# Substitutions in a helical minibinder against a bacterial acyl-CoA-binding protein

A protein surface that mixes exposed nonpolar groups with charges of both signs poses a double problem: a binder has to cover the former without stranding the latter away from water or a partner. The site considered here, on the acyl-CoA-binding protein from Gammaproteobacteria, is such a surface, formed from both helices and loops. The binder is a helical miniprotein of 93 residues.

Target sequence: MDELTLAFERSQQEVKQLPSRPSNDQLLSLYGLFKQATQGDVTGSAPSVFKMAEHAKYQAWKALIGTDSEECKQRYVELVQSLVRQQG

Starting binder sequence: SREIERDRRIIMEAIKNAPKNPEENYLQIALIRSDRRDTLHKEGFSPEERKELLKLAEEVLRELREKRRRKGASLRGDGAIAAFEEFKAELEQ

All structures and binding effects described here are computed, and none is measured. Each trial applies one or more substitutions to the baseline, the best design up to that point, and is judged against it. Substitutions are always in the binder, and target residues are identified as such.

## Trial 1: E24D

Glu24 in helix 2 is shortened to aspartate. It has no assignable contacts, because the starting design cannot be placed reliably on the target. The variant scores below the baseline and is set aside. Its placement is also uncertain, so contacts do not explain the difference.

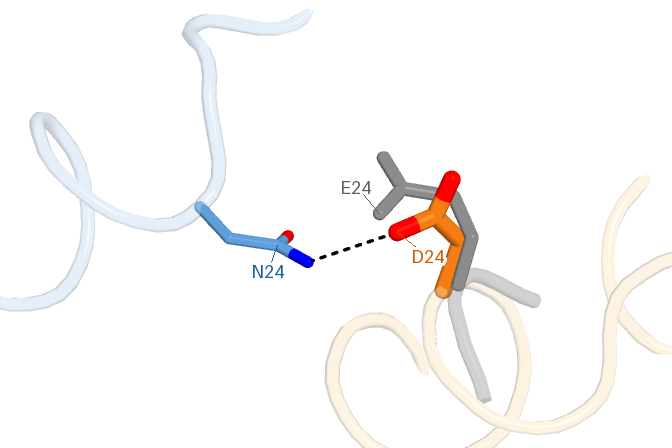
E24D near target Asn24, with the old binder superposed on the new pose; the old side chain is gray, the new one orange and the target blue. Dashes in these pictures mark polar contacts in a single prediction; the text goes by what most predictions agree on, which may be fewer bonds.

## Trial 2: G79M

Methionine replaces Gly79 in helix 4, which likewise has no defined partner. The variant is predicted to bind more tightly and becomes the baseline. The complex now has a credible arrangement, with Met79 lying against target Phe50 and Met52. A flexible nonpolar side chain probably provides an anchor on this hydrophobic patch that glycine cannot.

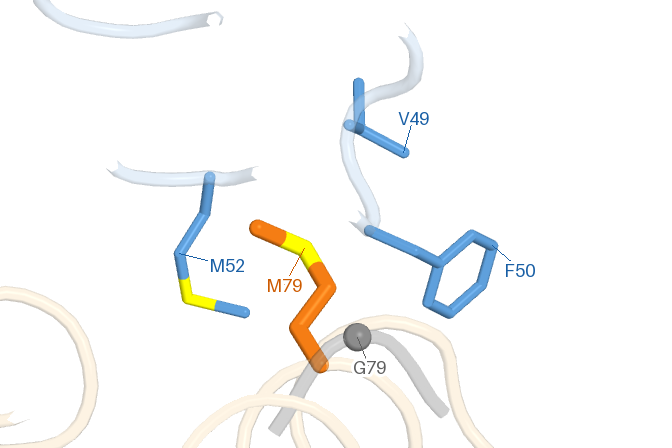
G79M with target Val49, Phe50 and Met52.

## Trial 3: R33E

Arg33 in helix 2, which forms a salt bridge with target Glu54, becomes glutamate. The substitution is computed to be strongly unfavorable and is discarded. The binder no longer has a well-defined position, most likely because an attractive ion pair has given way to two carboxylates that repel.

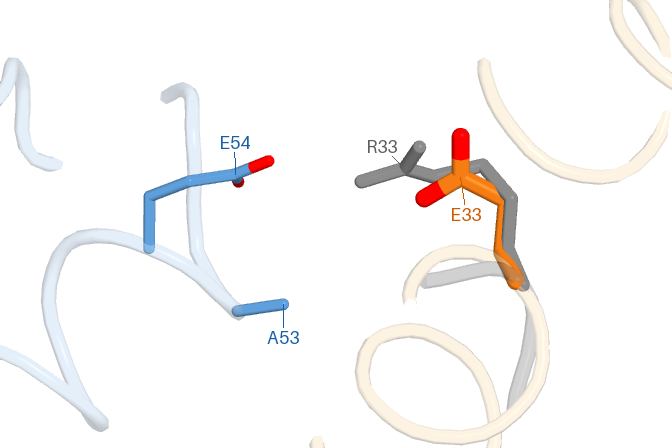
R33E with target Ala53 and Glu54.

## Trial 4: R6Q, R33A and D35E

Arg6 in helix 1 hydrogen-bonds to the backbone of target Lys16 and Leu18 and rests on target Pro19. In helix 2, Arg33 pairs with target Glu54, and Asp35 with target Lys57. They become glutamine, alanine and glutamate, respectively. The combination scores far below the baseline and is not kept. No dependable binding geometry remains. Removal of the Arg33 salt bridge is a plausible contributor, but the effects cannot be separated, and any one substitution might be harmless.

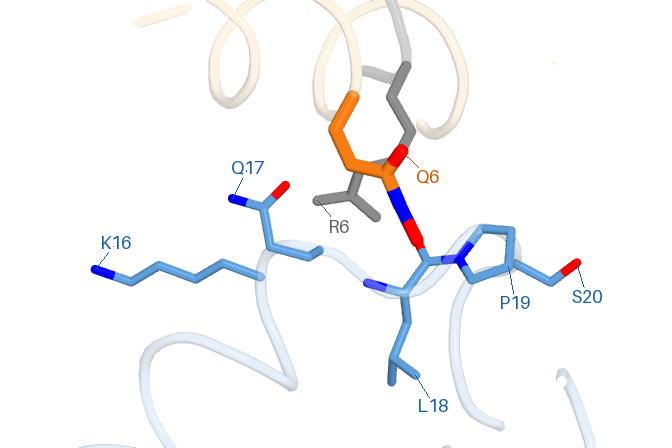
R6Q with target Lys16, Gln17, Leu18, Pro19 and Ser20.

## Trial 5: R6Y, A30F and L31M

Tyrosine replaces Arg6 beside target Pro19. In helix 2, phenylalanine replaces Ala30, which contacts target Met52 and Ala53, and methionine replaces Leu31, which sits among target Asn24, Leu28 and Ala53. The variant is far inferior by the score, and the baseline stands. Its interface cannot be modelled with confidence. Crowding at position 30 or loss of the Arg6 hydrogen bonds could contribute, although neither is isolated.

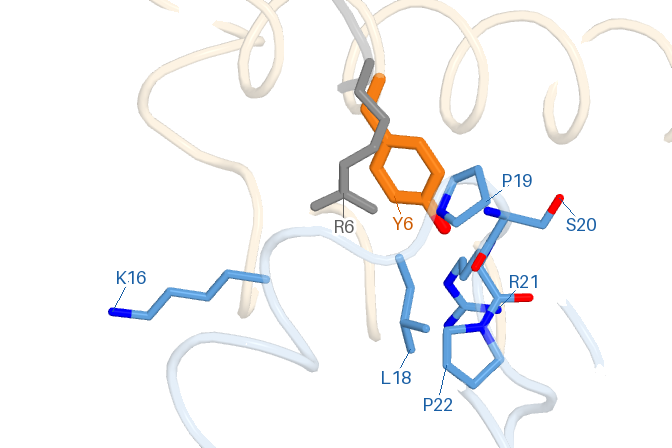
R6Y, superposed on the earlier design's pose, with target residues including Lys16, Leu18, Pro19 and Arg21.

## Trial 6: R69K

Arg69 in helix 3, which has no persistent contact with the target, becomes lysine. The substitution is predicted to be neutral, and Arg69 is retained. Lys69 also finds no lasting partner, and preserving the charge away from the interface presumably changes little.

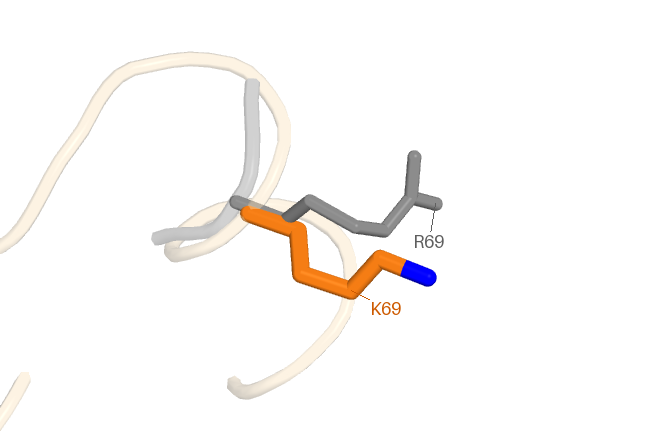
R69K, with no target residue near enough to be drawn.

## Trial 7: R33L, E63D and M79A

Leucine replaces Arg33, the partner of target Glu54, and aspartate replaces Glu63, which lies off the interface in helix 3. Alanine replaces Met79 beside target Phe50 and Met52. The variant is predicted to bind much more weakly and is dropped. Its orientation on the target is unresolved. Losing both an ion pair and a nonpolar anchor is a likely cause, in line with trials 2 and 3, though the share of each is unknown.

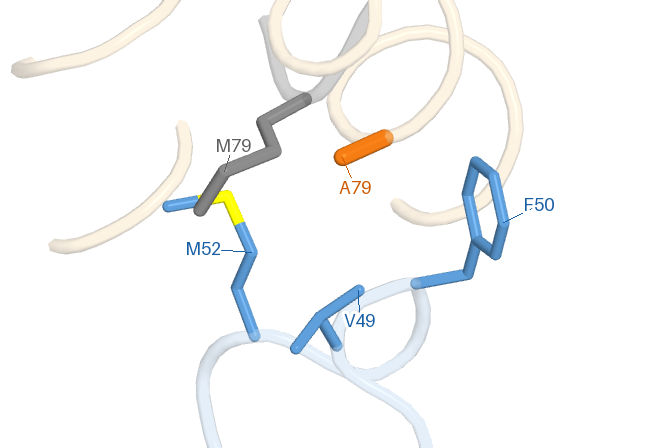
M79A with target Val49, Phe50 and Met52.

## Trial 8: L27F

Leu27 in helix 2 lies against target Asn24 and is exchanged for phenylalanine. This is predicted to be strongly deleterious, so leucine stays. The variant lacks a reliable binding mode. Both residues are hydrophobic, which suggests a problem of shape: the larger, rigid ring may not fit where the helix meets the target.

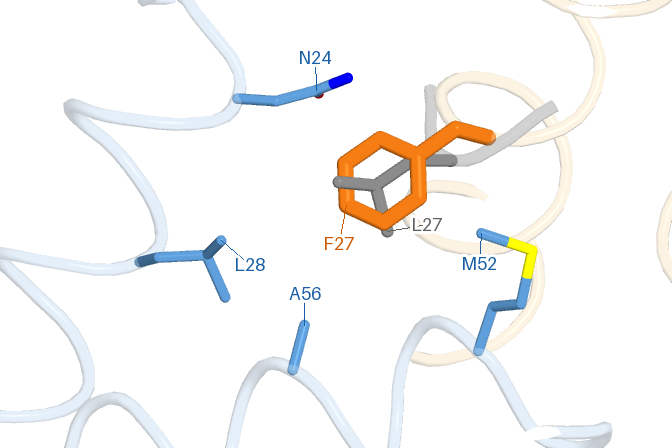
L27F with target Asn24, Leu28, Met52 and Ala56.

## Trial 9: L27Y, I32Q and D35V

Along helix 2, Leu27 contacts target Asn24, Ile32 leans on target Arg21, and Asp35 pairs with target Lys57. They become tyrosine, glutamine and valine, respectively. The result scores far below the baseline and is discarded, with no contacts that can be trusted. A ring at position 27 may again fit poorly, but reduced nonpolar surface at 32 and the missing charge at 35 are also possible causes.

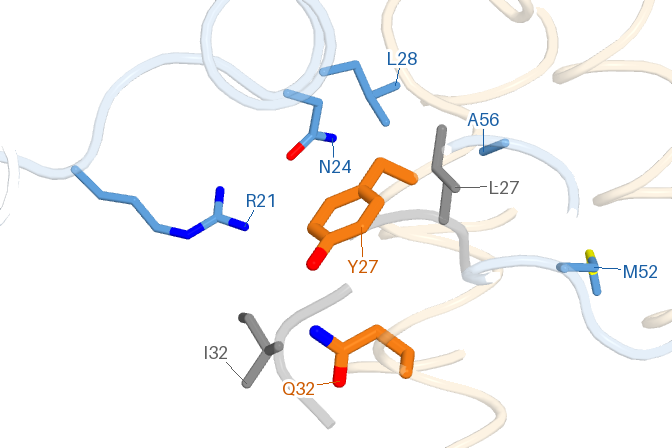
L27Y and I32Q with target Arg21, Asn24, Leu28, Met52 and Ala56.

## Trial 10: R6H, Q28S and L31F

Histidine replaces Arg6 at the target backbone, and serine replaces Gln28, a helix 2 residue that only grazes target Arg21 and Asn24. Phenylalanine replaces Leu31 next to target Asn24, Leu28 and Ala53. Together they are computed to be highly unfavorable, and none is adopted. The placement of the binder becomes uncertain. Histidine may be too short to reach the backbone, or the ring at 31 too bulky, and this trial cannot distinguish the causes.

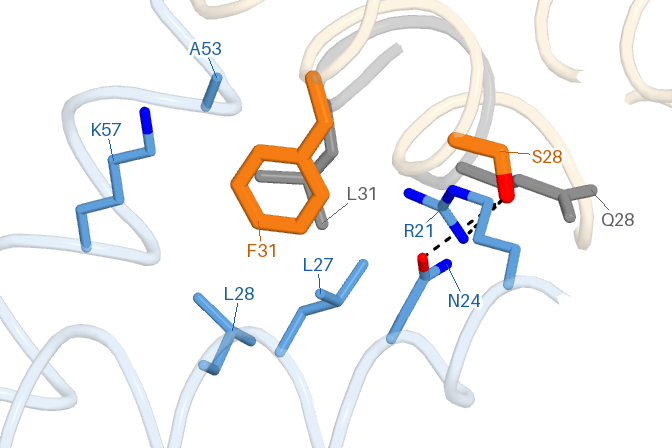
L31F and Q28S with target residues including Arg21, Asn24, Leu28 and Ala53.

## Trial 11: L31I

Leu31, in contact with target Asn24, Leu28 and Ala53, is changed to its isomer isoleucine. The variant is far inferior by the score and is rejected. It has no settled position on the target. Since volume and hydrophobicity are nearly unchanged, the site appears sensitive to shape. Branching at the β-carbon moves bulk toward the backbone and is somewhat less suited to a helix.

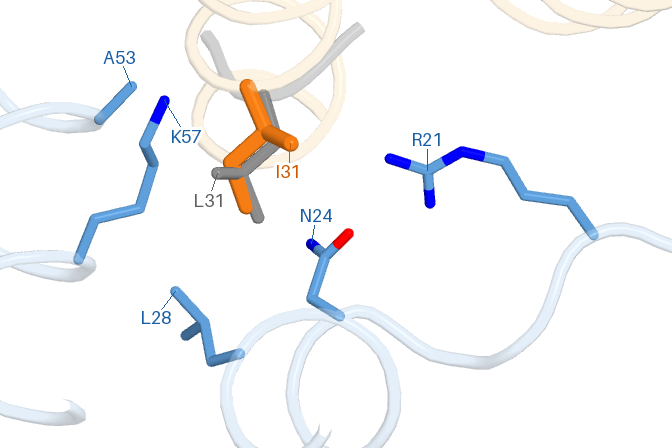
L31I with target Arg21, Asn24, Leu28, Ala53 and Lys57.

## Trial 12: D78W

Asp78 in helix 4, which rests against target Phe50, becomes tryptophan. Binding is predicted to be much weaker, and the baseline is unchanged. No reliable complex emerges. Although an aromatic pair is chemically reasonable, the indole may be too large here and could disturb the neighboring Met79 contact.

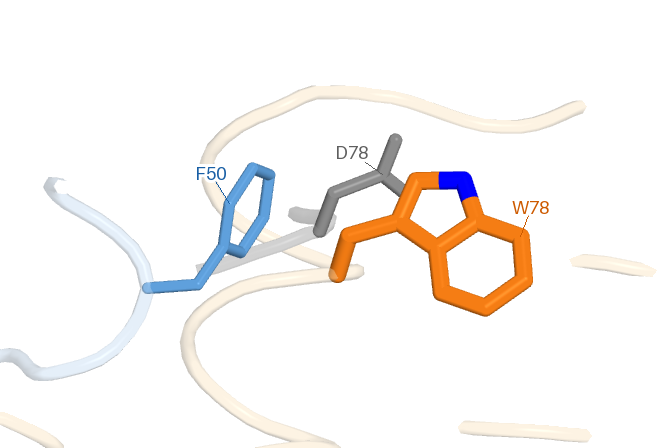
D78W with target Phe50.

## Trial 13: R9W

Tryptophan replaces Arg9 in helix 1, a hydrogen-bond donor to the backbone of target Pro19. The variant scores far below the baseline and is not carried forward. Its interface is undefined. The bulky ring may be hard to accommodate beside the target loop, so the result need not mean that the hydrogen bond itself is essential.

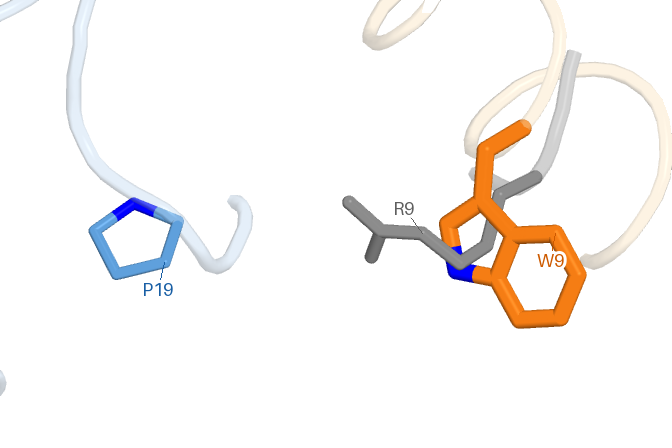
R9W with target Pro19.

## Trial 14: A30K, L31F and S34E

In helix 2, lysine replaces Ala30 beside target Met52 and Ala53, and phenylalanine replaces Leu31 beside target Asn24, Leu28 and Ala53. Glutamate replaces Ser34, which hydrogen-bonds to target Lys57. The set is predicted to be strongly deleterious and is discarded. The binder cannot be positioned with confidence. Every substitution enlarges a residue on the contact face, so crowding is a reasonable inference, though no single position can be blamed.

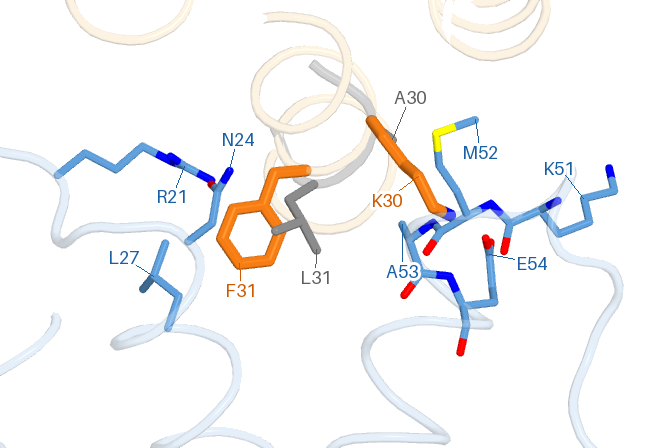
L31F and A30K, superposed on the earlier design's pose, with target residues including Asn24, Met52, Ala53 and Glu54.

## Trial 15: D35Y

Asp35, the salt-bridge partner of target Lys57, becomes tyrosine. The substitution is computed to be strongly unfavorable and is not retained. The modelled complex loses its defined geometry. A large neutral ring probably suits this positively charged part of the target less well than a carboxylate does.

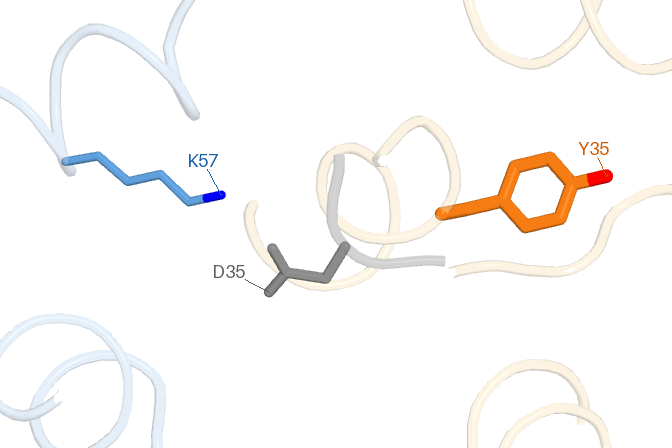
D35Y, superposed on the earlier design's pose, with target Lys57.

## Trial 16: D78E

Asp78, next to target Phe50, is lengthened to glutamate. The variant scores about level with the baseline, which keeps aspartate. Glu78 maintains the contact with target Phe50, suggesting that the position has room for an extra methylene group but gains nothing from it.

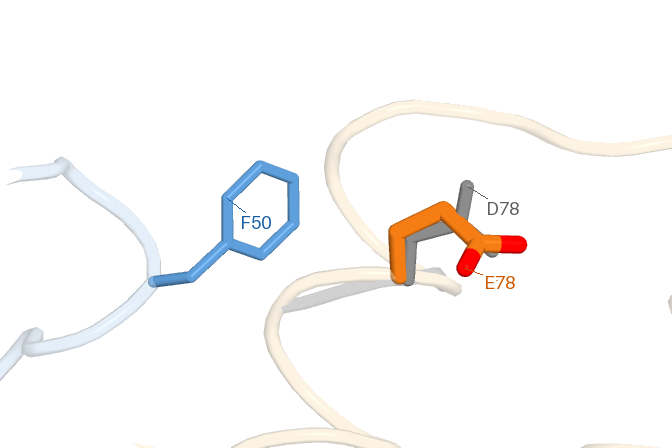
D78E with target Phe50.

## Trial 17: E23K, D35E and R76F

Lysine replaces Glu23 in helix 2 and phenylalanine replaces Arg76 in helix 4; neither original residue touches the target consistently. Glutamate replaces Asp35, the partner of target Lys57. The variant is far superior by the score and becomes the baseline, adding all three substitutions to G79M.

Phe76 now lies against target Met52, which Lys23 also brushes, and Glu35 forms its salt bridge with target Arg21. Elsewhere, Glu24 settles against target Asn24 and gains hydrogen bonds to it, including through the backbone. Helix 1 gives up some interactions: Arg6 loses its hydrogen bond to the backbone of target Lys16 and its contact with target Pro19, and Arg9 loses its hydrogen bond to that proline's backbone. Fuller coverage of the hydrophobic patch and the new polar contacts may outweigh these losses, but this trial alone cannot apportion the gain.

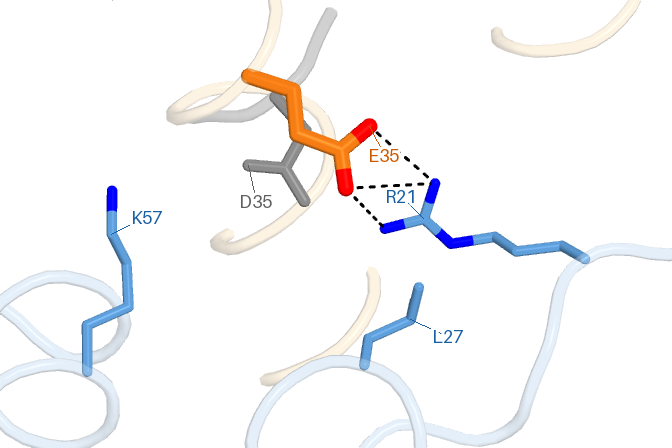
D35E with target Arg21, Leu27 and Lys57.

## Trial 18: F76R

Phe76, in contact with target Met52, is returned to arginine while Lys23 and Glu35 remain. The variant is predicted to bind much more weakly, so phenylalanine is kept. Arg76 finds no stable partner, the salt bridge from Arg33 to target Glu54 disappears, and Arg6 comes close to the like charge of target Arg21. The reversion isolates Phe76 as important in this background, probably because its nonpolar contact helps hold the wider interface in register. The separate contributions of Lys23 and Glu35 remain unknown.

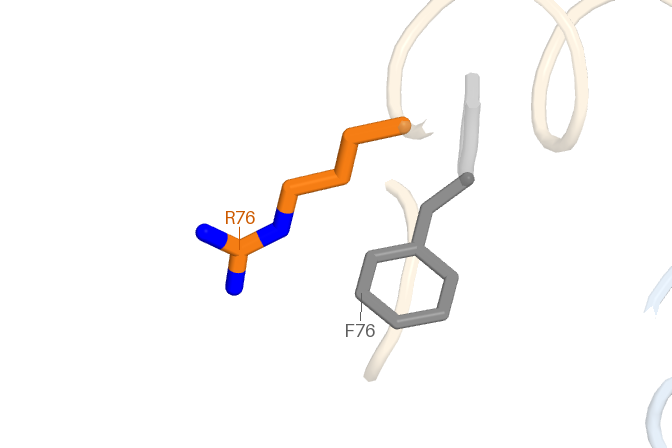
F76R, with the old binder superposed on the new pose and no target residue near enough to be drawn.

## The final design

The best design is that of trial 17, which carries E23K, D35E, R76F and G79M. It scores far above the starting design, and its interface is predicted with confidence.

Final binder sequence: SREIERDRRIIMEAIKNAPKNPKENYLQIALIRSERRDTLHKEGFSPEERKELLKLAEEVLRELREKRRRKGASLFGDMAIAAFEEFKAELEQ

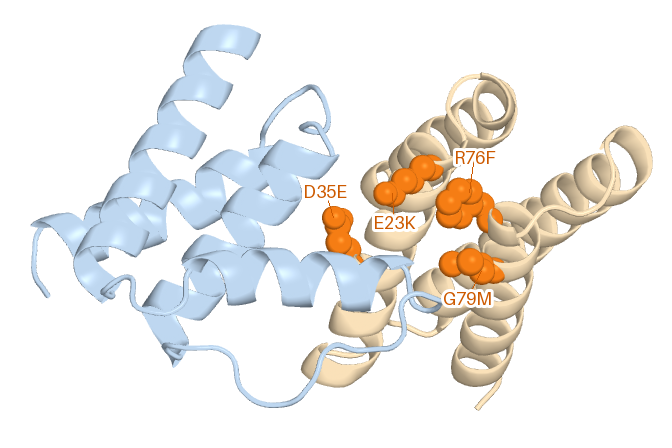
The final complex, with the target in pale blue, the binder in pale orange and side chains that differ from the start as orange spheres.

## What the predictions favor at this site

The predictions favor substantial nonpolar side chains on helix 4 to cover target Phe50 and Met52. Met79 reaches both, Phe76 meets the methionine and Leu75 the phenylalanine. Single substitutions support the roles of Met79 and Phe76.

Helix 2 carries most of the remaining interface, and its center appears to need a close aliphatic fit. Leucine is favored at 27, against target Asn24 and Met52, and at 31, against target Asn24, Leu28, Ala53 and Lys57. Ala30 meets target Ala53 and Ile32 meets target Arg21, although these positions are varied only in combination.

Around this center, the predictions favor complementary polar groups: arginine at 33 for target Glu54, and a carboxylate at 35 for target Arg21 or Lys57. In the final model, Ser34 and Asp38 engage target Lys57, Glu24 hydrogen-bonds to target Asn24, and Arg6 reaches the backbone of target Leu18.

The predictions argue against charge reversal at 33, tyrosine at 35, arginine at 76, β-branching at 31 and large rings at 9, 27 or 78. Added hydrophobic bulk is favored at positions 76 and 79, whereas the middle of helix 2 fares best with its side-chain shapes preserved.